Student: How does a nanobody grip a site that mixes greasy side chains with polar backbone groups, which are costly to bury without a partner? The target is a bacterial heavy-metal-associated domain-containing protein.

Target sequence: MNDTALKNKVIQTLLDIIPHLEIAHHIPGRIRLRISFSGIESLQGVDLGNHVNQIPGILSVRVNALALSAVVEYDPERLDPGLWEALAGLKDRPEQTKEVVDRLLALWG

Starting nanobody: QVQLVESGGGSVQPGGSLRLSCVVSGYTSGIQDHGWFRQVPGKGLEWVSGIDRRYGDTYYADSVKGRFTISQDNAKNTVYLQMNSLKPEDTAMYYCAAERNPRGSGTYYLYWGKGTQVTVSS

Structure prediction before any mutation:
């Protein structure tokens, strides 16, 4: 299996869900996300642990679909808290996508 | 296998109140949360409220905060939505929903009732 292809699939999955997310509360190591209902519908049946937990530094993901929220726990020494802010901002600044993707890819390497 | 049946809808004048009920039956293993959604004909489904079944935490759309209250009676397997200070824009078909979360893997499935109509008009 091509490791680059696997990383790109994980990144593309994340980029597809970013427009549906807003940061509700964030401290280093723990972020609570608000998810639009269209995002909740699109993720139904998806094994999020098999996709999102592939990102280095992610420790757990818990979704409360009927509260339109998720909580992600992560290692802030591995995954820079500022990267979450950059990701959440991409829907408003899509020209920054390449820079943010490069930061994400750097997590693997 | 899991069934959700809503009731309590009807017609009311602006400022009035209604209480919706949702009876949950069948195979309920793994059901963690419940919610209410609504739909105006020709528009998409809109989230209204949610409740965490285990801890009782409640959540509301901004458009209904302070007017609607979600609650549950686990002994009766029933979820409620108390709707006060109703406005014409609350007119919609209201659906009860349940979320099943097998094994805590982040995977979830949604189940829906048939809906109950709420009409608010002068």
């Amino acid at each position: 299996m091509n490791d680059t292809a696997l990383k790109n699939k994980v990144i593309q999955t994340l980029l597809d869900i970013i427009p549906h997310l807003e940061i509700a509360h964030h401290i280093p190591g723990r972020i609570r996300l608000r998810i639009s209902f269209s995002g909740i519908e699109s993720l139904q049946g998806v094994d999020l642990g098999n996709h999102v937990n592939q990102i280095p530094g992610i420790l757990s993901v818990r979704v409360n679909a009927l509260a339109l929220s998720a909580v992600v726990e992560y290692d802030p020494e591995r995954l820079d808290p500022g990267l979450w802010e950059a990701l959440a901002g991409l829907k408003d600044r899509p020209e920054q996508t390449k820079e943010v993707v490069d930061r994400l890819l750097a997590l693997w390497g | 296998q899991v069934q959700l049946v809503e009731s309590g809808g009807g017609s009311v004048q602006p400022g009035g109140s209604l209480r919706l009920s949702c009876v949950v039956s069948g195979y309920t293993s793994g059901i963690q949360d419940h919610g209410w959604f609504r739909q105006v004909p020709g528009k998409g489904l809109e989230w209204v409220s949610g409740i965490d079944r285990r801890y009782g935490d409640t959540y509301y759309a901004d458009s209904v905060k302070g007017r609607f209250t979600i609650s549950q009676d686990n002994a009766k397997n029933t979820v409620y939505l108390q709707m006060n200070s109703l406005k014409p824009e609350d007119t919609a078909m209201y659906y009860c929903a349940a979320e099943r979360n097998p094994r805590g893997s982040g995977t979830y499935y949604l189940y829906w009732g048939k809906g109950t109509q709420v009409t608010v008009s002068s």

Tutor: It has to match both shape and hydrogen bonding. All structures and binding effects here are computed, not measured. Numbering runs sequentially along each chain, not by an antibody scheme. At the start, the binder's framework meets target Phe37, Leu66, Ala67 and Leu68, while CDR3 lies along the target's stretch from Ile40 to Gly45 and reaches Ala65. Each round edits the template, the best design so far.

Student: What happens with D33L in CDR1 and G50A in CDR2?

Tutor: Predicted binding is stronger. Asp33 touches only target Leu66, whereas Leu33 also reaches Asn64 and Ala67. Ala50 rests against Leu66, which glycine only grazes, and binder Asn101 gains a hydrogen bond to the target's Val63 backbone. Nonpolar cover probably suits Leu66, though the credit cannot be divided. Both edits enter the template.

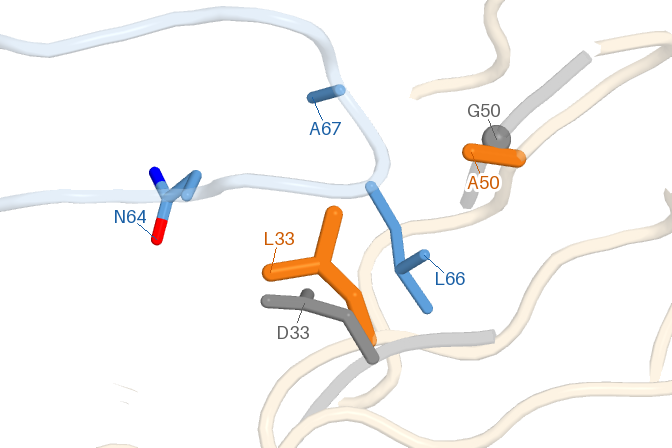
D33L and G50A beside target Asn64, Leu66 and Ala67, with old side chains gray, new ones orange and target residues blue. Here and below, any dashes link polar atoms that lie close in one sampled model; the description keeps to bonds found in a majority of the models.

Student: And A50G with E99I in CDR3?

Tutor: Predicted binding is much weaker, and the binder has no reliable placement. The template's Glu99 hydrogen-bonds to the backbone of target Ala65 and Leu66, which isoleucine's side chain cannot do. Glycine also removes the methyl group facing Leu66, so either loss may matter.

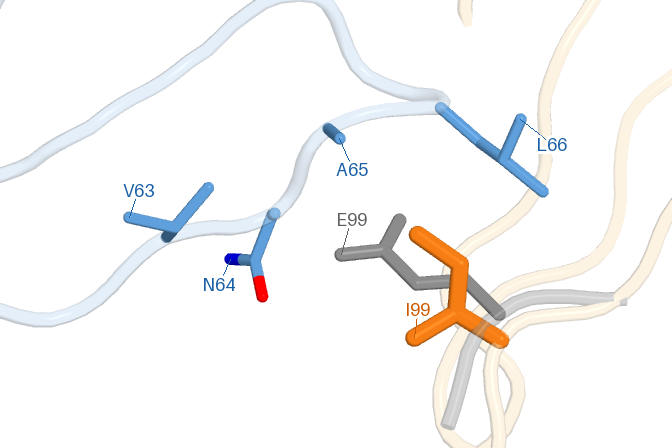
E99I, overlaid on the template's pose, near target Val63 through Leu66.

Student: What about S105H and Y109G, both in CDR3?

Tutor: They leave predicted binding far weaker, with the docking uncertain. In the template, Ser105 makes a backbone hydrogen bond with target Gly49, and Tyr109 lies against Gly45. Histidine might crowd the loop, or glycine might loosen it by removing the ring.

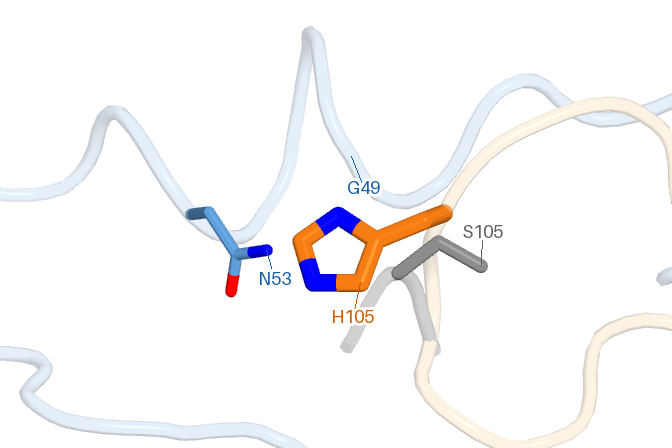
S105H near target Gly49 and Asn53.

Student: Suppose the edits are G106P and Y109R.

Tutor: Much weaker predicted binding follows, without a dependable pose. Binder Gly106 only skims target Leu48, Val61 and Val63. Proline would restrict the loop's backbone there, while arginine replaces the ring over target Gly45 with a flexible, charged chain. Either could be responsible.

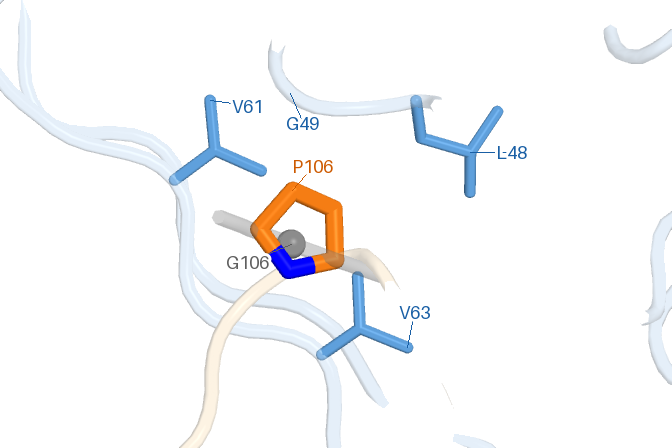
G106P near target Leu48, Gly49, Val61 and Val63.

Student: How do E99M and Y108F fare?

Tutor: Predicted binding is far weaker, and no clear arrangement emerges. Binder Tyr108 sits among target Ile40, Leu43, Gln44, Val63 and Ala65, hydrogen-bonding to the Ile40 backbone. Phenylalanine lacks its hydroxyl, and methionine lacks Glu99's carboxylate, so the pair probably removes polar anchors at both positions.

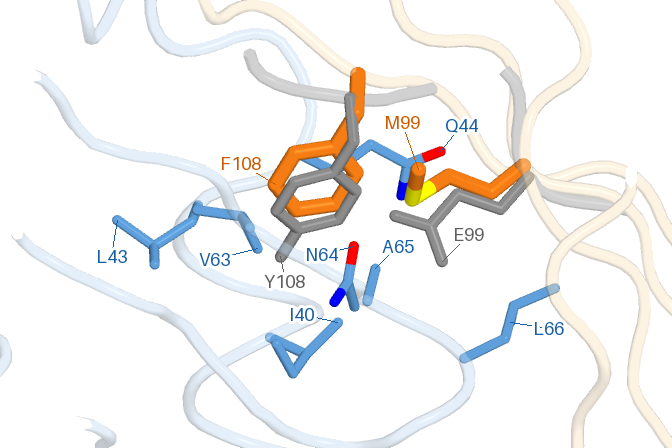
Y108F and E99M near target Ile40, Leu43, Ala65 and Leu66.

Student: What does G106L do alone?

Tutor: It makes predicted binding stronger. Where glycine hardly reaches the target, leucine nestles against Leu48, Gly49 and Val61. Binder Ser105 loses its backbone bond with Gly49, but covering that hydrophobic patch apparently outweighs the loss. Leu106 joins the template.

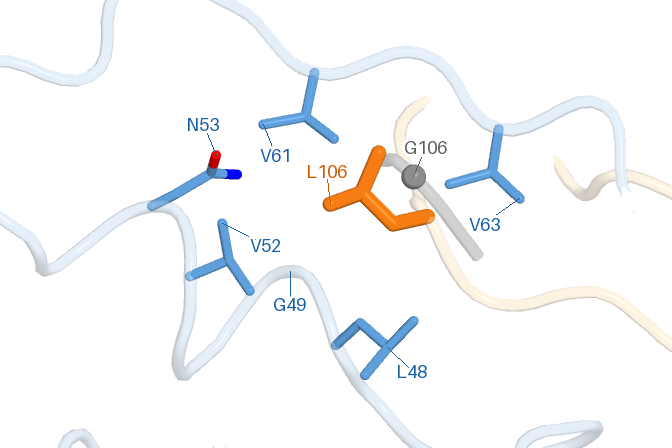
G106L near target Leu48, Gly49, Val61 and Val63.

Student: And A50Y together with E99T?

Tutor: Predicted binding becomes much weaker. Tyr50 keeps contact with target Leu66 and hydrogen-bonds to Asn64, but Thr99 merely brushes Ala65, without glutamate's bonds to the backbone. Binder Trp47 also loses its bond to the Leu66 backbone. Residues 106 and 108 of the binder gain backbone bonds, which evidently do not compensate.

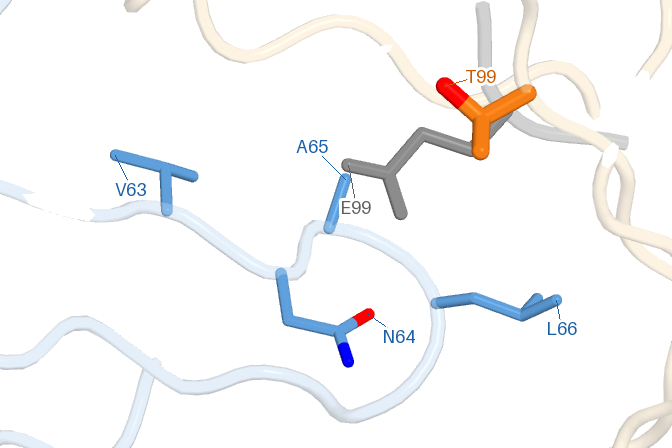
E99T near target Val63 through Leu66.

Student: What comes of G35Q in CDR1 with L106E?

Tutor: Far weaker predicted binding, and the binder's position is unresolved. Glutamate would put a charge on the greasy patch that Leu106 covers, at target Leu48 and Val61. Binder Gly35 lies just at the edge of target Leu66, where glutamine may not fit.

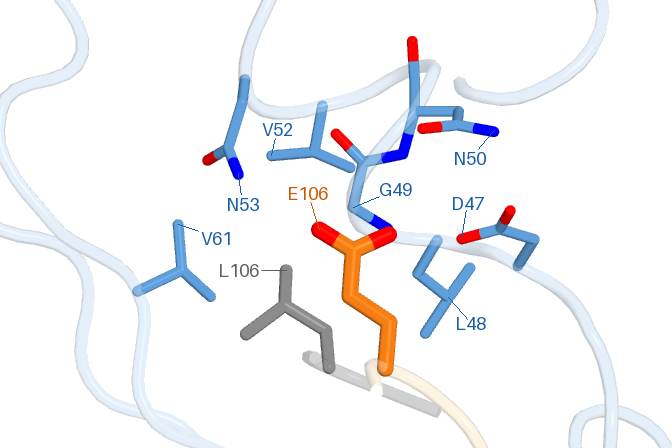
L106E, overlaid on the template's pose, near target Asp47, Leu48, Gly49 and Val61.

Student: Take Y108A and Y109N.

Tutor: Predicted binding is much weaker, with no trustworthy complex. Alanine cannot fill Tyr108's space between target Ile40, Leu43 and Val63, and asparagine offers Gly45 less surface than Tyr109. Losing both rings plausibly strips CDR3 of much of its grip.

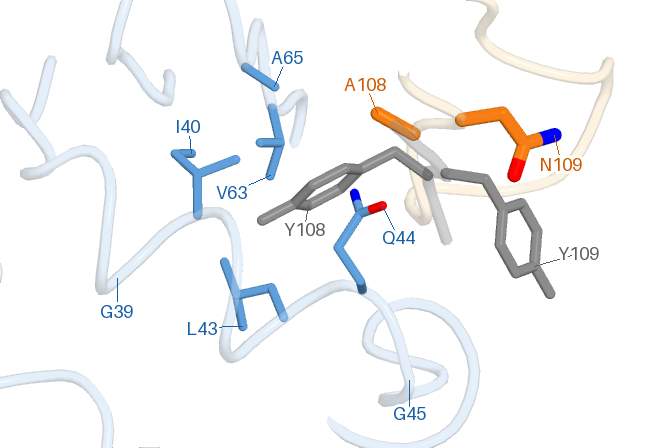
Y108A and Y109N near target Ile40, Leu43, Gly45 and Val63.

Student: How about E99L and L110K?

Tutor: This pair gives far weaker predicted binding and no settled pose. Leucine cannot reproduce Glu99's hydrogen bonds to target Ala65 and Leu66. Binder Leu110 leans on target Gln44 and Leu66, so lysine would bring a charge to a partly hydrophobic spot.

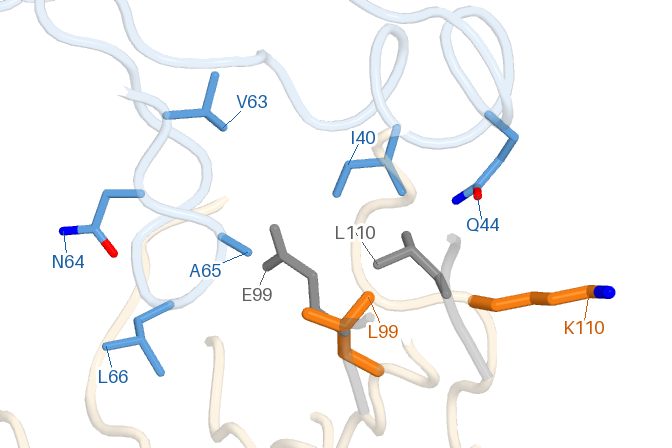
E99L and L110K near target Gln44, Ala65 and Leu66.

Student: What if the edits are L33D and L106S?

Tutor: Predicted binding is weaker. Asp33 makes only glancing contact with target Asn64 and Leu66, where leucine sits snugly. Ser106 hydrogen-bonds to the target's Gly49 backbone but gives up the contacts with Leu48 and Val61, and binder Thr107 loses its bond to the Val46 backbone. The new bond seems a poor trade for the nonpolar cover.

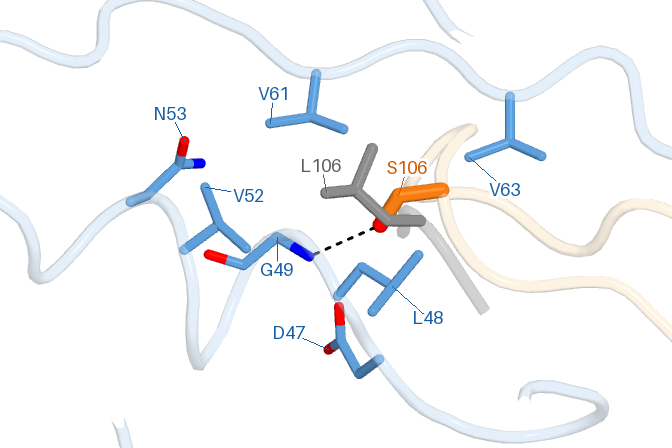
L106S near target Leu48, Gly49 and Val61.

Student: And Y108K by itself?

Tutor: Predicted binding turns far weaker, and the docking is uncertain. Lysine could donate a hydrogen bond, as tyrosine does to target Ile40, but it would place a charge among Ile40, Leu43 and Val63 with no ring to fill the space. Donating is apparently not enough.

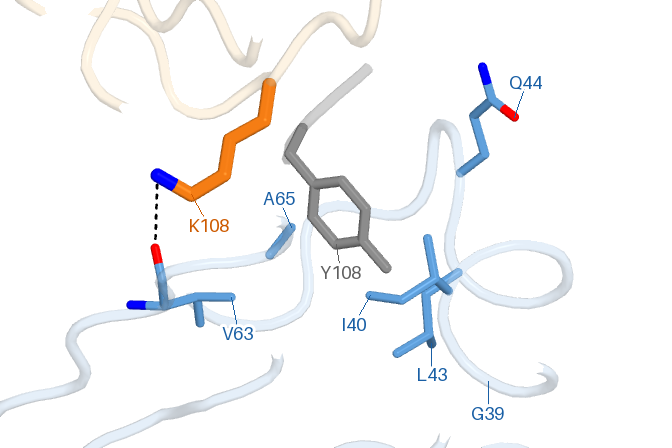
Y108K near target Ile40, Leu43, Val63 and Ala65.

Student: What do T107I and Y108W do?

Tutor: Together they give stronger predicted binding. Trp108 keeps tyrosine's contacts, including the bond to the target's Ile40 backbone, and extends to Leu48. Its indole offers both a donor and a broader face. Ile107 gives up threonine's bond to target Val46 but touches Asp47 as well as Gly45, and binder Trp47 gains contact with Ala67. Their separate contributions are unknown, and the template takes both.

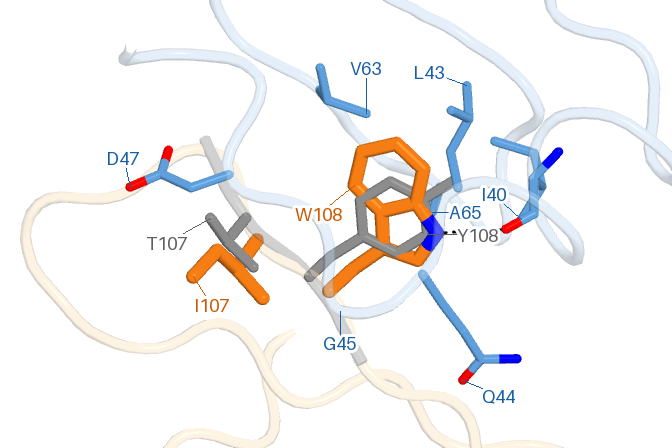
Y108W and T107I near target Ile40, Leu43, Gly45 and Asp47.

Student: How does L106V compare?

Tutor: Here predicted binding is weaker. Val106 forms a backbone hydrogen bond with target Leu48, but loses leucine's close fit against Leu48, Gly49 and Val61. Valine is probably too short, so this position seems to need reach as well as greasiness.

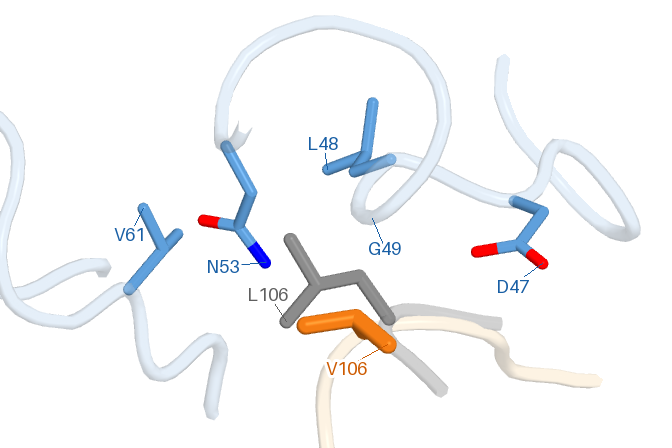
L106V near target Leu48, Gly49 and Val61.

Student: And L106I with W108F?

Tutor: Predicted binding is much weaker. Ile106 still meets target Leu48 and Val61 but leaves Gly49. Phe108 stays in the pocket, yet loses the bond to target Ile40, the backbone bond with Gly45 and the contact with Leu48. The missing donor is a reasonable suspect, though isoleucine's different branching may contribute.

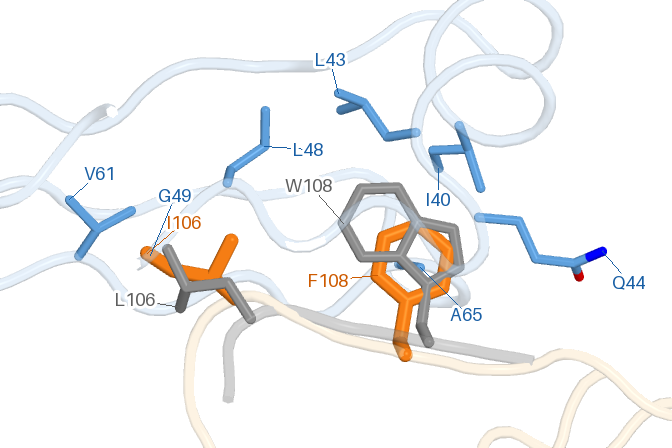
W108F and L106I near target Ile40, Leu43, Leu48 and Val61.

Student: What about S29F in CDR1 and Y59W in CDR2?

Tutor: Stronger predicted binding results. Tyr59 touches target Ala67, and the larger Trp59 spans both Ala67 and Asn64. Neither serine nor phenylalanine at binder position 29 makes lasting contact, so the contacts point toward Trp59 without excluding an indirect effect of Phe29. Both pass into the template.

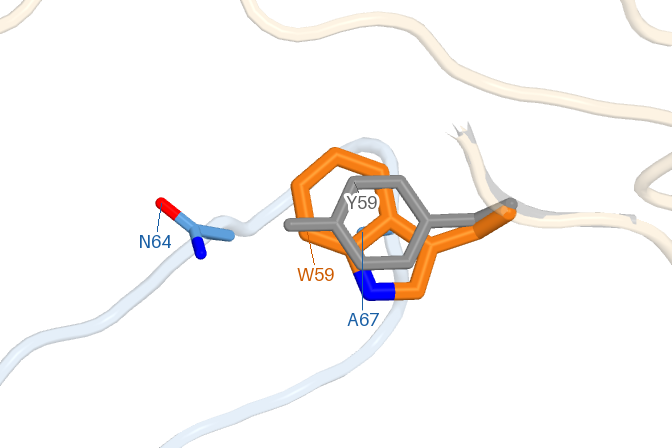
Y59W near target Asn64 and Ala67.

Student: Consider E99V and L106S.

Tutor: Predicted binding is far weaker. Val99 touches target Leu66 but lacks glutamate's hydrogen bonds, and Ser106 only skirts the patch around Leu48 and Val61. Binder Leu110 also trades contact with target Leu66 for Ile40. Polar and nonpolar groups each seem to land where the other is needed.

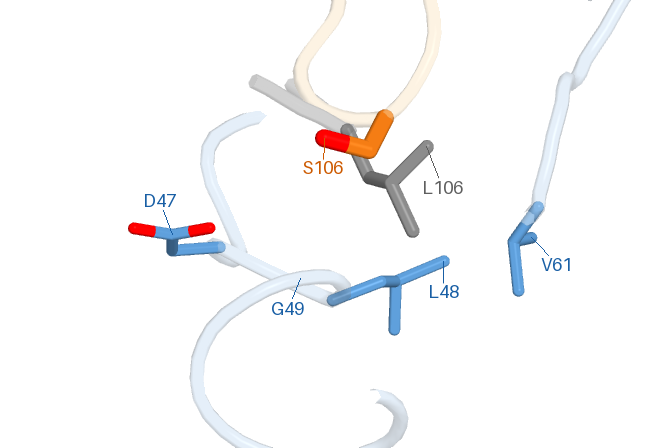
L106S near target Asp47, Leu48, Gly49 and Val61.

Student: What does L110E do?

Tutor: It makes predicted binding much weaker, leaving no convincing pose. Leu110 bonds to target Gln44 through its backbone, which glutamate could in principle do too. The likelier trouble is the side chain, a carboxylate where leucine lies against target Leu66.

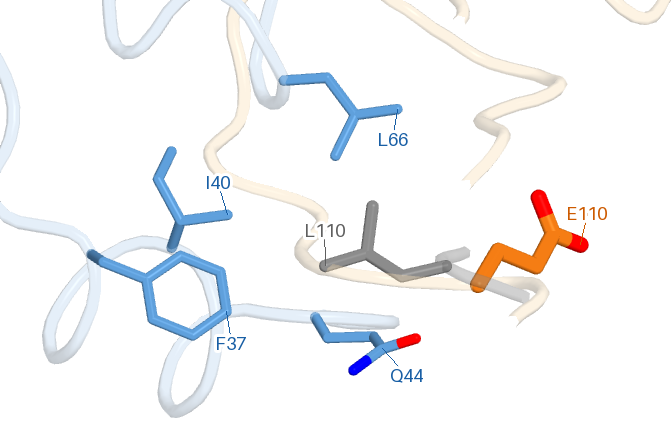
L110E, overlaid on the template's pose, near target Phe37, Ile40, Gln44 and Leu66.

Student: And G35H with L110F?

Tutor: Predicted binding is far weaker, and the placement is unreliable. Binder Gly35 scarcely meets target Leu66, while Leu110 fits against Leu66 and Gln44. Rings at both positions may overcrowd this area, but the blame cannot be assigned to either.

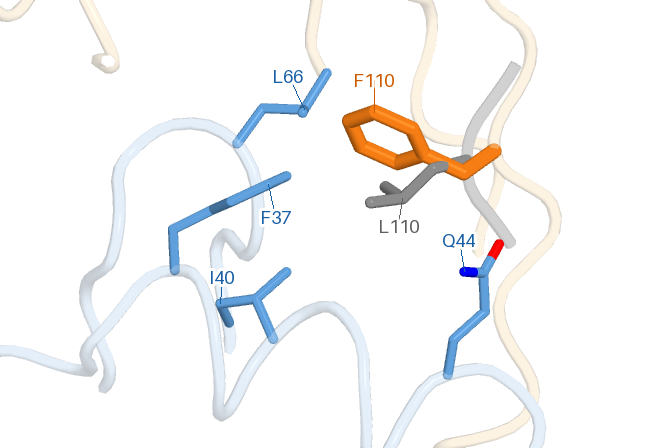
L110F near target Phe37, Ile40, Gln44 and Leu66.

Student: Which design comes out best overall?

Tutor: The template carrying S29F, D33L, G50A, Y59W, G106L, T107I and Y108W. Its predicted binding is much stronger than the starting design's, and its interface is modelled with confidence.

Final sequence: QVQLVESGGGSVQPGGSLRLSCVVSGYTFGIQLHGWFRQVPGKGLEWVSAIDRRYGDTWYADSVKGRFTISQDNAKNTVYLQMNSLKPEDTAMYYCAAERNPRGSLIWYLYWGKGTQVTVSS

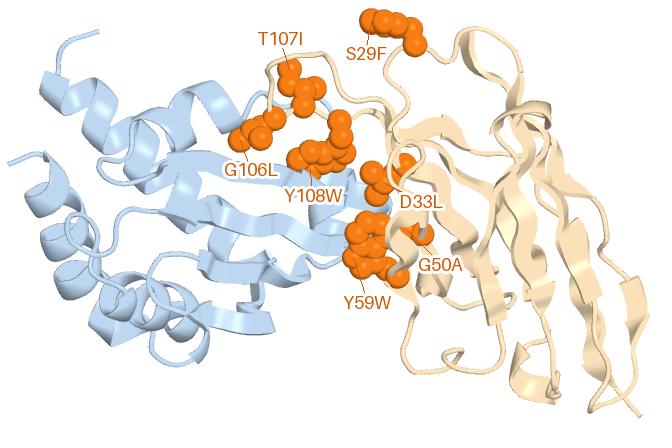
The final complex, with the target pale blue, the binder pale orange and side chains that differ from the start as orange spheres.

Student: So what does this target want from a binder?

Tutor: The predictions favor hydrophobic cover with well-placed hydrogen bonds to the target's backbone. Binder position 108 suits a large aromatic donor, tryptophan or tyrosine, that bonds to target Ile40. Position 106 suits leucine, long enough to cover target Leu48 and Val61. Glu99 bonds to target Ala65 and Leu66, and every design replacing it has much weaker predicted binding, though each carries another edit.

Around target Leu66 and Ala67, the favored binder has Leu33, Ala50, Trp59 and Leu110, while Ile107 and Tyr109 flank target Gly45. The unedited framework residues Phe37, Leu45 and Trp112 meet the target's own Phe37, and binder Trp47 bonds to the Leu66 backbone.

The predictions argue against lysine at binder position 108, glutamate at 110 and shorter side chains at 106. Less certainly, since those edits come in pairs, they discourage enlarging Gly35, replacing Tyr109 or removing the donor at 108.